Target: a nucleotidyltransferase family protein from Planctomycetota.

Target sequence: MELSQDFREWLACLNATKTDYVVVGGHALAHHGCPRFTGDIDVLVKPSAENAARVLEALRAFGFGSLDITIHDLDRVGRVIQLGFPPQRIDILTSIDGLTWDEASADPSMATMTDVTVPFISRAALIANKRATGRLKDLADVEALEGRSGRPS

Starting nanobody, with both chains numbered sequentially: QVQLQESGGGLVQAGGSLRLSCTASGRTDDIVIMGWFRQAPGKEREFVATVWVYVDLPDYADSVKGRFTISRDNAKNTVYLQMNSLKPEDTAVYYCAAREFSGFSRRRSFSYWGQGTQVTVSS

Here is the predicted structure of the unmutated complex.
Amino acid sequence: MELSQDFREWLACLNATKTDYVVVGGHALAHHGCPRFTGDIDVLVKPSAENAARVLEALRAFGFGSLDITIHDLDRVGRVIQLGFPPQRIDILTSIDGLTWDEASADPSMATMTDVTVPFISRAALIANKRATGRLKDLADVEALEGRSGRPS
Amino acid sequence: QVQLQESGGGLVQAGGSLRLSCTASGRTDDIVIMGWFRQAPGKEREFVATVWVYVDLPDYADSVKGRFTISRDNAKNTVYLQMNSLKPEDTAVYYCAAREFSGFSRRRSFSYWGQGTQVTVSS
């Protein structure tokens, strides 16, 4: 499943500002062979003041520079920022269930989509995240991911 | 409204150089990309180069890579096109263009255009 041009431009802005992030959620599921239609791009960002400043620079570059978003909105775990209008949104997360930033960002699955390099959360980290969240749909995603991880060939 | 004003066109011999400038004025807050297109007589307008206003992400047509450089001066709301090693086939009217951010609407076309500046490369 390919990323839309809007989402590729967003990720290019994050790359250009050298933001520490990984793609999670529905696009990460699709990357690991479990495609879902999703209108959102979900990025997990490192929760530090330095990285928050880089996220703000990327937001300004992409066109969200007039919003009242500060470093303190992004410099600690437990924050969620949602931008855009249905059917497409950017979700910026400073934490996900079951993993620290270091665990979620370890050994990212790198992909190049057109001219943008994208760090996806690893399959193992995505499974751990979905198990910790534990909703019925998340456990269904775990089953799909584990079936594909048992069949690498 | 956004107004774009080009300058720097003219007549130059093959192998020469020119620098085009484009200054944006008016309501520029939502402009995220600026760039250059060109149109030779009897041909369609074609992409030359773009750059994002706030991050260094230039893009070039294959026909100009290595010869043209786009740059920006955000304090002046100005983009530049440095054109080196000019060839007769670079002869065209060069148009400055700007694309504004419109959220996730599907409008990706350039909304603002300058009036154009003539570049003529003689052999």

All structures and binding effects here come from computation, not measurement.

## Round 1

Problem: Binder Y54 (CDR2) rests on target R60 and A61. In CDR3, R99 pairs with target E9, F101 covers target F62, G63 and F64, and R106 grazes target D6 and Q88. Is Y54H+R99M+F101E+R106K predicted to be deleterious to binding?

Solution: Yes, severely. No reliable placement emerges. Losing a salt bridge and putting charge against phenylalanines are plausible causes, though neither is isolated.

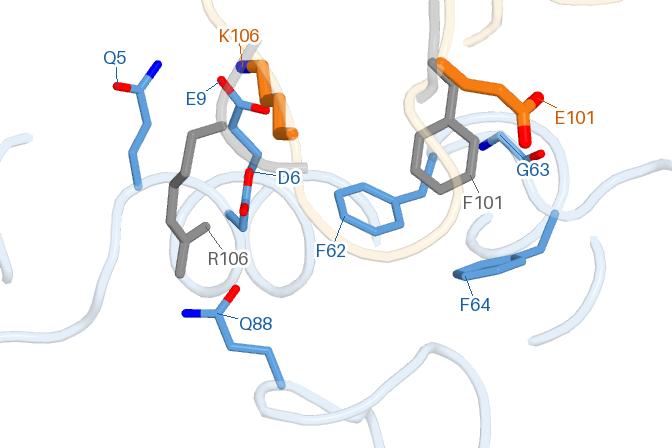
F101E and R106K overlaid on the parent's pose near target D6, F62, F64 and Q88, with old side chains gray, new ones orange and target residues blue. In every panel, a dashed line is a polar contact in that particular model; the discussion ignores those that don't recur across predictions.

## Round 2

Problem: Binder W52 (CDR2) lies against the target's helical residues E9, C13 and F62. Is W52R a predicted upgrade?

Solution: No, a large downgrade, with no dependable binding mode. A flexible, charged chain probably cannot replace a flat ring on this largely nonpolar patch.

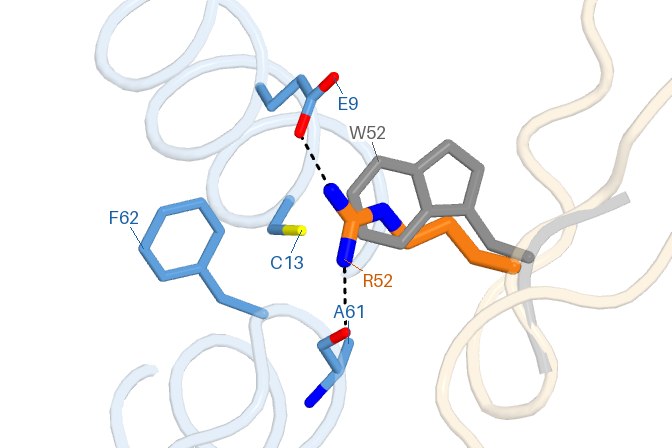
W52R beside target E9, C13, A61 and F62.

## Round 3

Problem: Binder Y54 touches target R60 and A61, and V55 touches target A16 and A61. Binder S105 brushes target D6, while R108 pairs with D6 and leans on target Q5. Does Y54H+V55F+S105E+R108L reduce predicted affinity?

Solution: Yes, sharply, leaving the complex unresolved. Removing a positive charge and adding a negative one near target D6 may contribute.

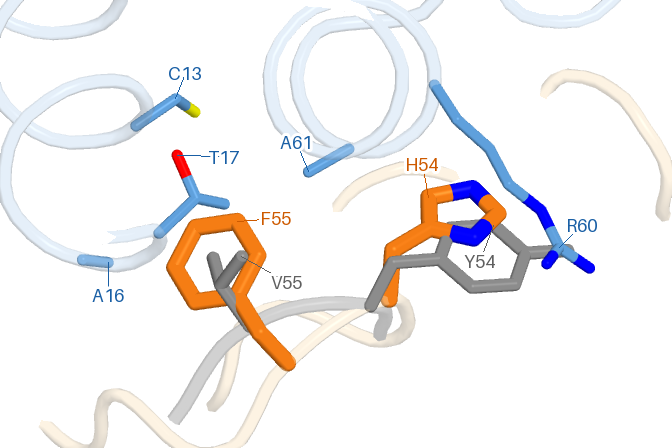
V55F and Y54H overlaid on the parent's pose near target A16, R60 and A61.

## Round 4

Problem: Binder Y54 sits on target R60 and A61, at the end of a helix. Is Y54R deleterious to modelled binding?

Solution: No, it is advantageous, and it enters the parent sequence. R54 touches the same residues, but brings its positive charge close to target R60. The contacts do not explain the gain.

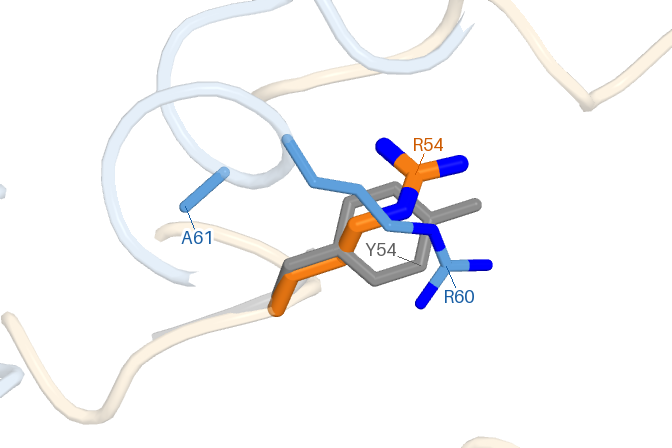
Y54R beside target R60 and A61.

## Round 5

Problem: Binder V55 (CDR2) nestles against target A16 and A61. Is V55Y expected to be an upgrade?

Solution: No, a steep downgrade, without a trustworthy docking position. The space by these helical alanines probably fits valine but not a bulky ring.

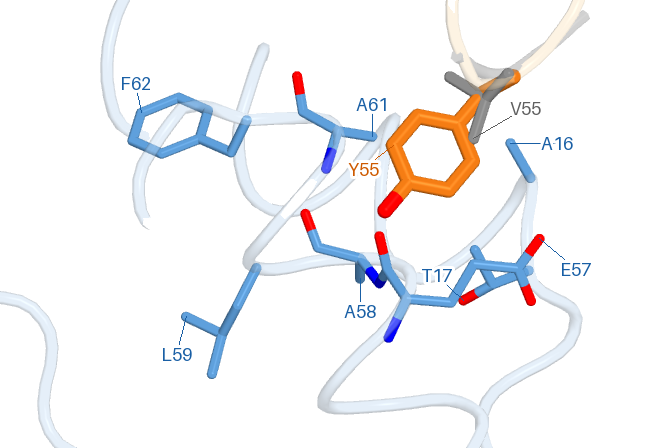
V55Y overlaid on the parent's pose near target A16, T17 and A61.

## Round 6

Problem: Binder R108 (CDR3) contacts target Q5 and forms a salt bridge with target D6. Does R108L reduce computed affinity?

Solution: Yes, greatly, and the nanobody's placement becomes uncertain. Leucine cannot pair with aspartate, which suggests that the salt bridge is an anchor.

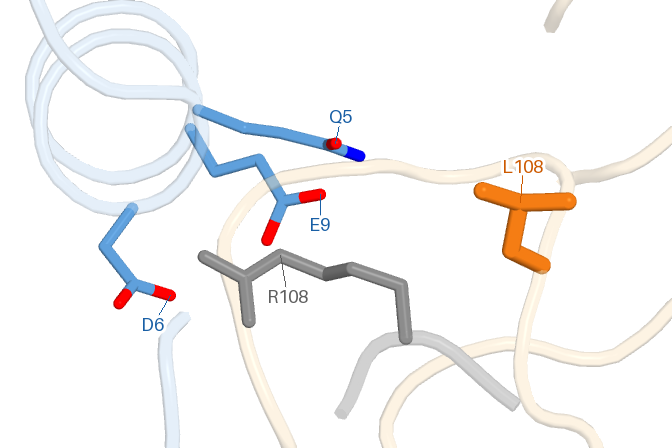
R108L overlaid on the parent's pose near target Q5, D6 and E9.

## Round 7

Problem: Binder W52 contacts target E9, C13, A61 and F62, R54 meets target R60 and A61, and F101 covers target F62 through F64. Binder F104 (CDR3) sits among target D6, F7, F62, G84, Q88 and I90. Is W52R+R54V+F101G+F104L predicted to be deleterious?

Solution: Yes, strongly, and no convincing complex forms. W52R was damaging alone, so this says little about the other changes.

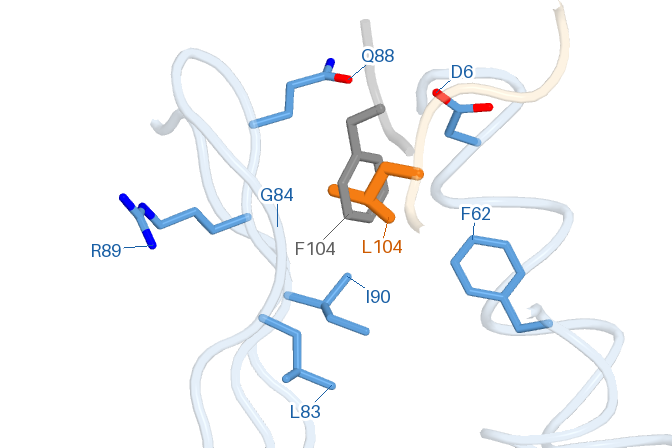
F104L near target D6, F62, Q88 and I90.

## Round 8

Problem: Binder R54 lies on target R60 and A61, R99 pairs with target E9, and F101 and F104 both meet target F62. Is R54S+R99H+F101S+F104G a predicted upgrade?

Solution: No, a major downgrade, with no settled orientation. Stripping both rings and a salt bridge probably leaves too little to grip with.

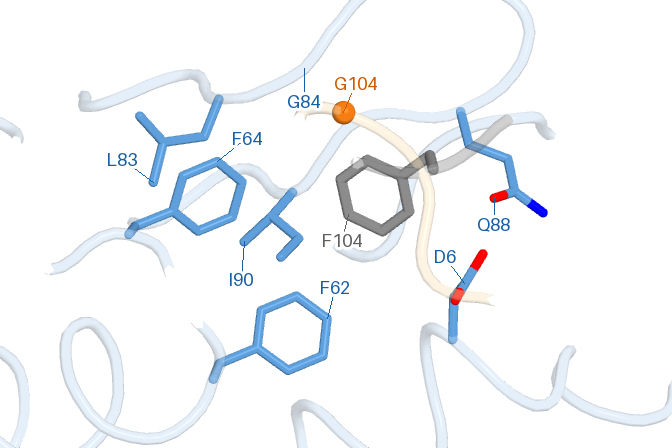
F104G overlaid on the parent's pose near target F62, F64 and I90.

## Round 9

Problem: Binder R54 neighbours target R60, F101 covers target F62 through F64, and F104 reaches target F7, F62 and I90. Binder R106 has no lasting contact. Does R54E+F101H+F104N+R106Y reduce expected affinity?

Solution: Yes, drastically, and the binding mode is unclear. Polar replacements on a hydrophobic surface may outweigh any attraction between binder E54 and target R60.

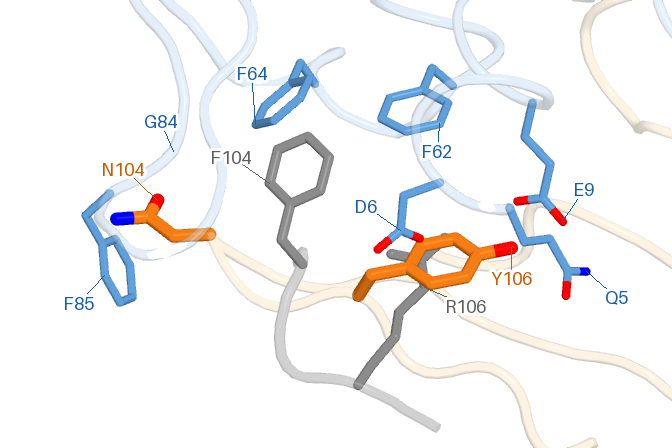
F104N and R106Y overlaid on the parent's pose near target D6, F62 and F85.

## Round 10

Problem: Binder W52 spans target E9, C13, A61 and F62. Is W52L deleterious to predicted binding?

Solution: Yes, very, with no credible placement. Since arginine and leucine both fare badly, the site seems to need an aromatic face, beyond mere hydrophobicity.

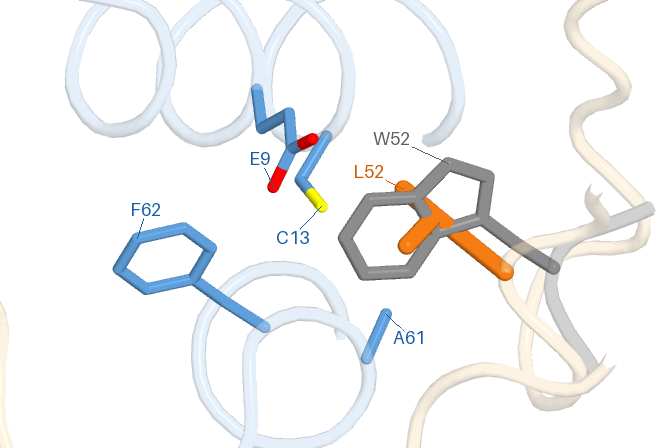
W52L beside target E9, C13, A61 and F62.

## Round 11

Problem: Binder F104 is surrounded by target D6, F7, F62, G84, Q88 and I90. Is F104L alone a computed upgrade?

Solution: Yes, an upgrade, and it joins the parent sequence. L104 keeps target D6, F62, Q88 and I90, gives up F7 and G84, and gains R89. A smaller, branched hydrophobe may seat more comfortably here.

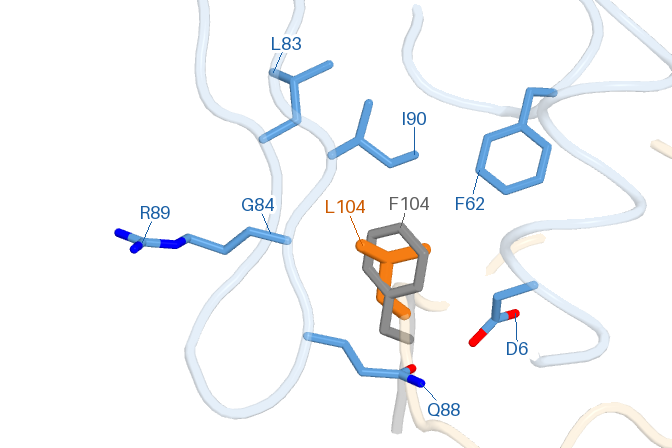
F104L among target D6, F62, Q88, R89 and I90.

## Round 12

Problem: Binder W52 touches target E9, C13, A61 and F62, and F101 covers target F62 through F64. Binder S102 and S109 (CDR3) make no persistent contact. Does W52F+F101G+S102N+S109E reduce predicted affinity?

Solution: No, it raises it, and all these changes carry forward. Binder F52 retains target E9 and C13, G101 only skims target F62, and E109 stays free. Binder N102 hydrogen-bonds to the backbone of target F62 and lies against F62 and F64. Binder V32 also reaches target F62, and the G103 backbone bonds to target D6. These contacts may make up for the lost F101 ring, but no single change can be credited.

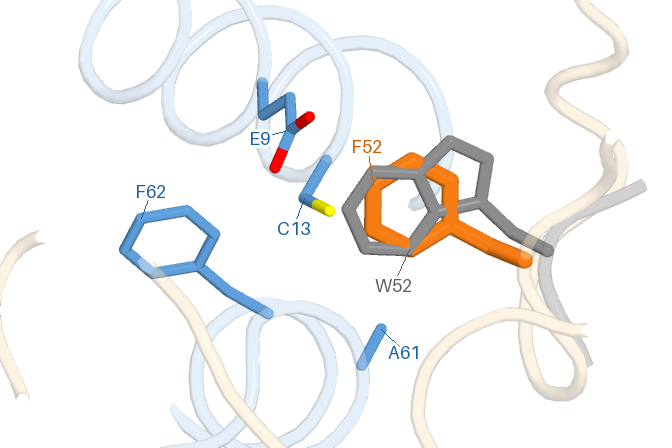
W52F beside target E9, C13, A61 and F62.

## Round 13

Problem: Binder R54 rests on target R60 and A61, while R99 and R108 pair with target E9 and D6, respectively. Binder L104 contacts target F62, F64 and I90, among others, and shares a backbone hydrogen bond with target F85. Is R54N+R99S+L104F+R108Y deleterious to modelled binding?

Solution: Yes, highly. Binder S99 and Y108 disengage, and N54 hardly reaches target A61. F104 remains well packed but lacks the bond to target F85. The lost salt bridges are likely contributors.

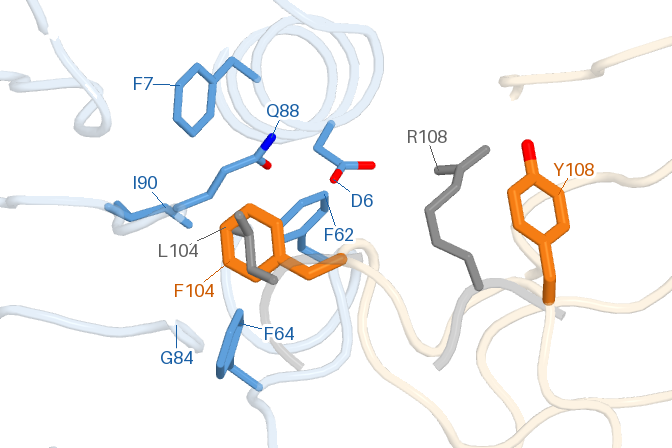
L104F and R108Y near target D6, F7, F62 and I90.

## Round 14

Problem: Binder V32 (CDR1) leans on target F62. Is V32Y a predicted upgrade?

Solution: No, a large downgrade. Y32 touches target G63 instead. Binder N102 loses its hydrogen bond to target F62, and G103 trades its bond to target D6 for one to F62. The larger ring probably crowds CDR3 out of position.

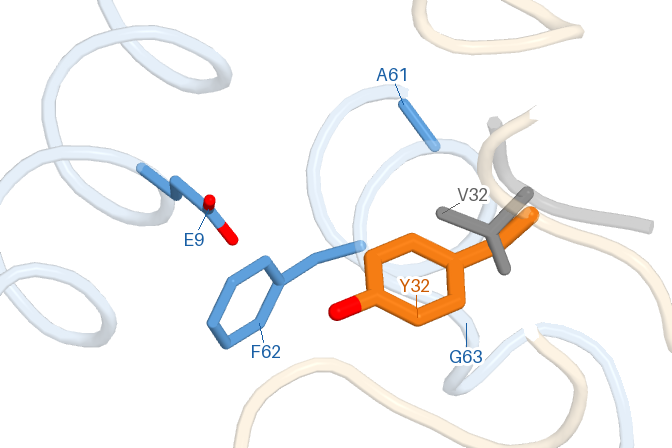
V32Y near target F62 and G63.

## Round 15

Problem: Binder D59 (CDR2) sits near the like-charged target D115, and I33 (CDR1) grazes target E9. Binder D30 (CDR1) and R107 (CDR3) have no stable contact. Does D30N+I33V+D59Y+R107K reduce computed affinity?

Solution: No, it raises it, and this becomes the parent sequence. Binder Y59 lies against target E9, while N30, V33 and K107 stay unengaged. Binder F52 regains target F62 and L104 regains target F7, though L57 leaves target C13 and A16. Relieved charge repulsion is a plausible reason, but D59Y is not tested alone.

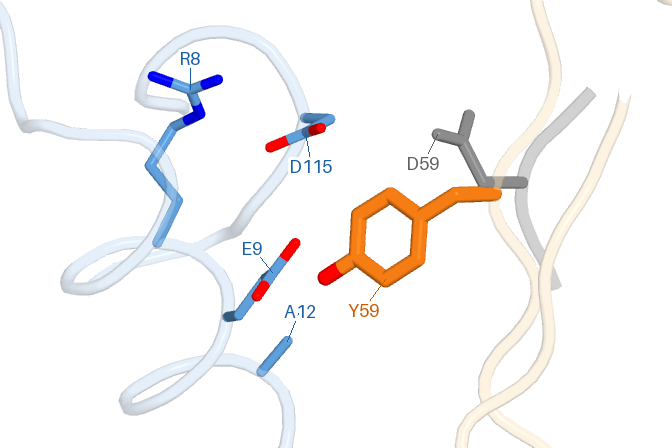
D59Y near target R8, E9, A12 and D115.

## Round 16

Problem: Binder R108 now touches target Q5 and forms salt bridges with both target D6 and E9. Is R108Y predicted to be deleterious?

Solution: Yes, deleterious, so the parent sequence stays. Y108 holds no lasting contact, and binder L104 loses its backbone bond to target F85. As with leucine, the missing positive charge is the likely cause.

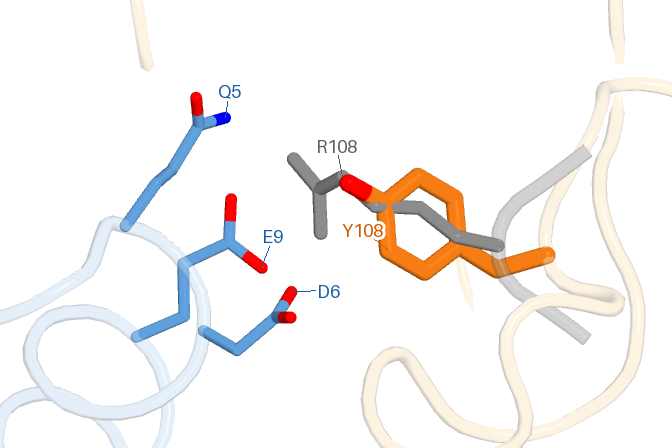
R108Y near target Q5, D6 and E9.

## What the predictions favor

The best design comes from round 15. It is predicted to bind far better than the start, with a confidently modelled interface, and carries D30N+I33V+W52F+Y54R+D59Y+F101G+S102N+F104L+R107K+S109E.

Final sequence: QVQLQESGGGLVQAGGSLRLSCTASGRTDNIVVMGWFRQAPGKEREFVATVFVRVDLPYYADSVKGRFTISRDNAKNTVYLQMNSLKPEDTAVYYCAAREGNGLSRKREFSYWGQGTQVTVSS

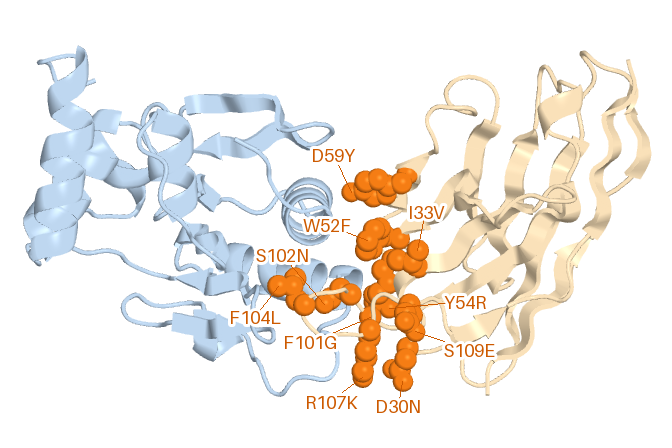
The whole final complex, with the target pale blue, the binder pale orange and side chains that differ from the start as orange spheres.

At the target's acidic D6 and E9, the predictions favor arginines at binder positions 108 and 99, although only 108 is tested alone. Around target F62, they favor an aromatic ring at binder 52, a compact valine at 32, and leucine over phenylalanine at 104, reaching target F7 and I90. Binder N102, G103, L104 and R106 add hydrogen bonds that involve backbone atoms.

Binder 55 suits a small hydrophobe against target A16 and A61. Arginine outperforms tyrosine at binder 54 despite nearby target R60, and tyrosine at 59 accompanies a gain where aspartate faced target D115.

The predictions argue against tyrosine at binder 32 or 55, nonaromatic residues at 52 and uncharged ones at 108, and against combinations that remove a salt bridge or make 104 polar or tiny.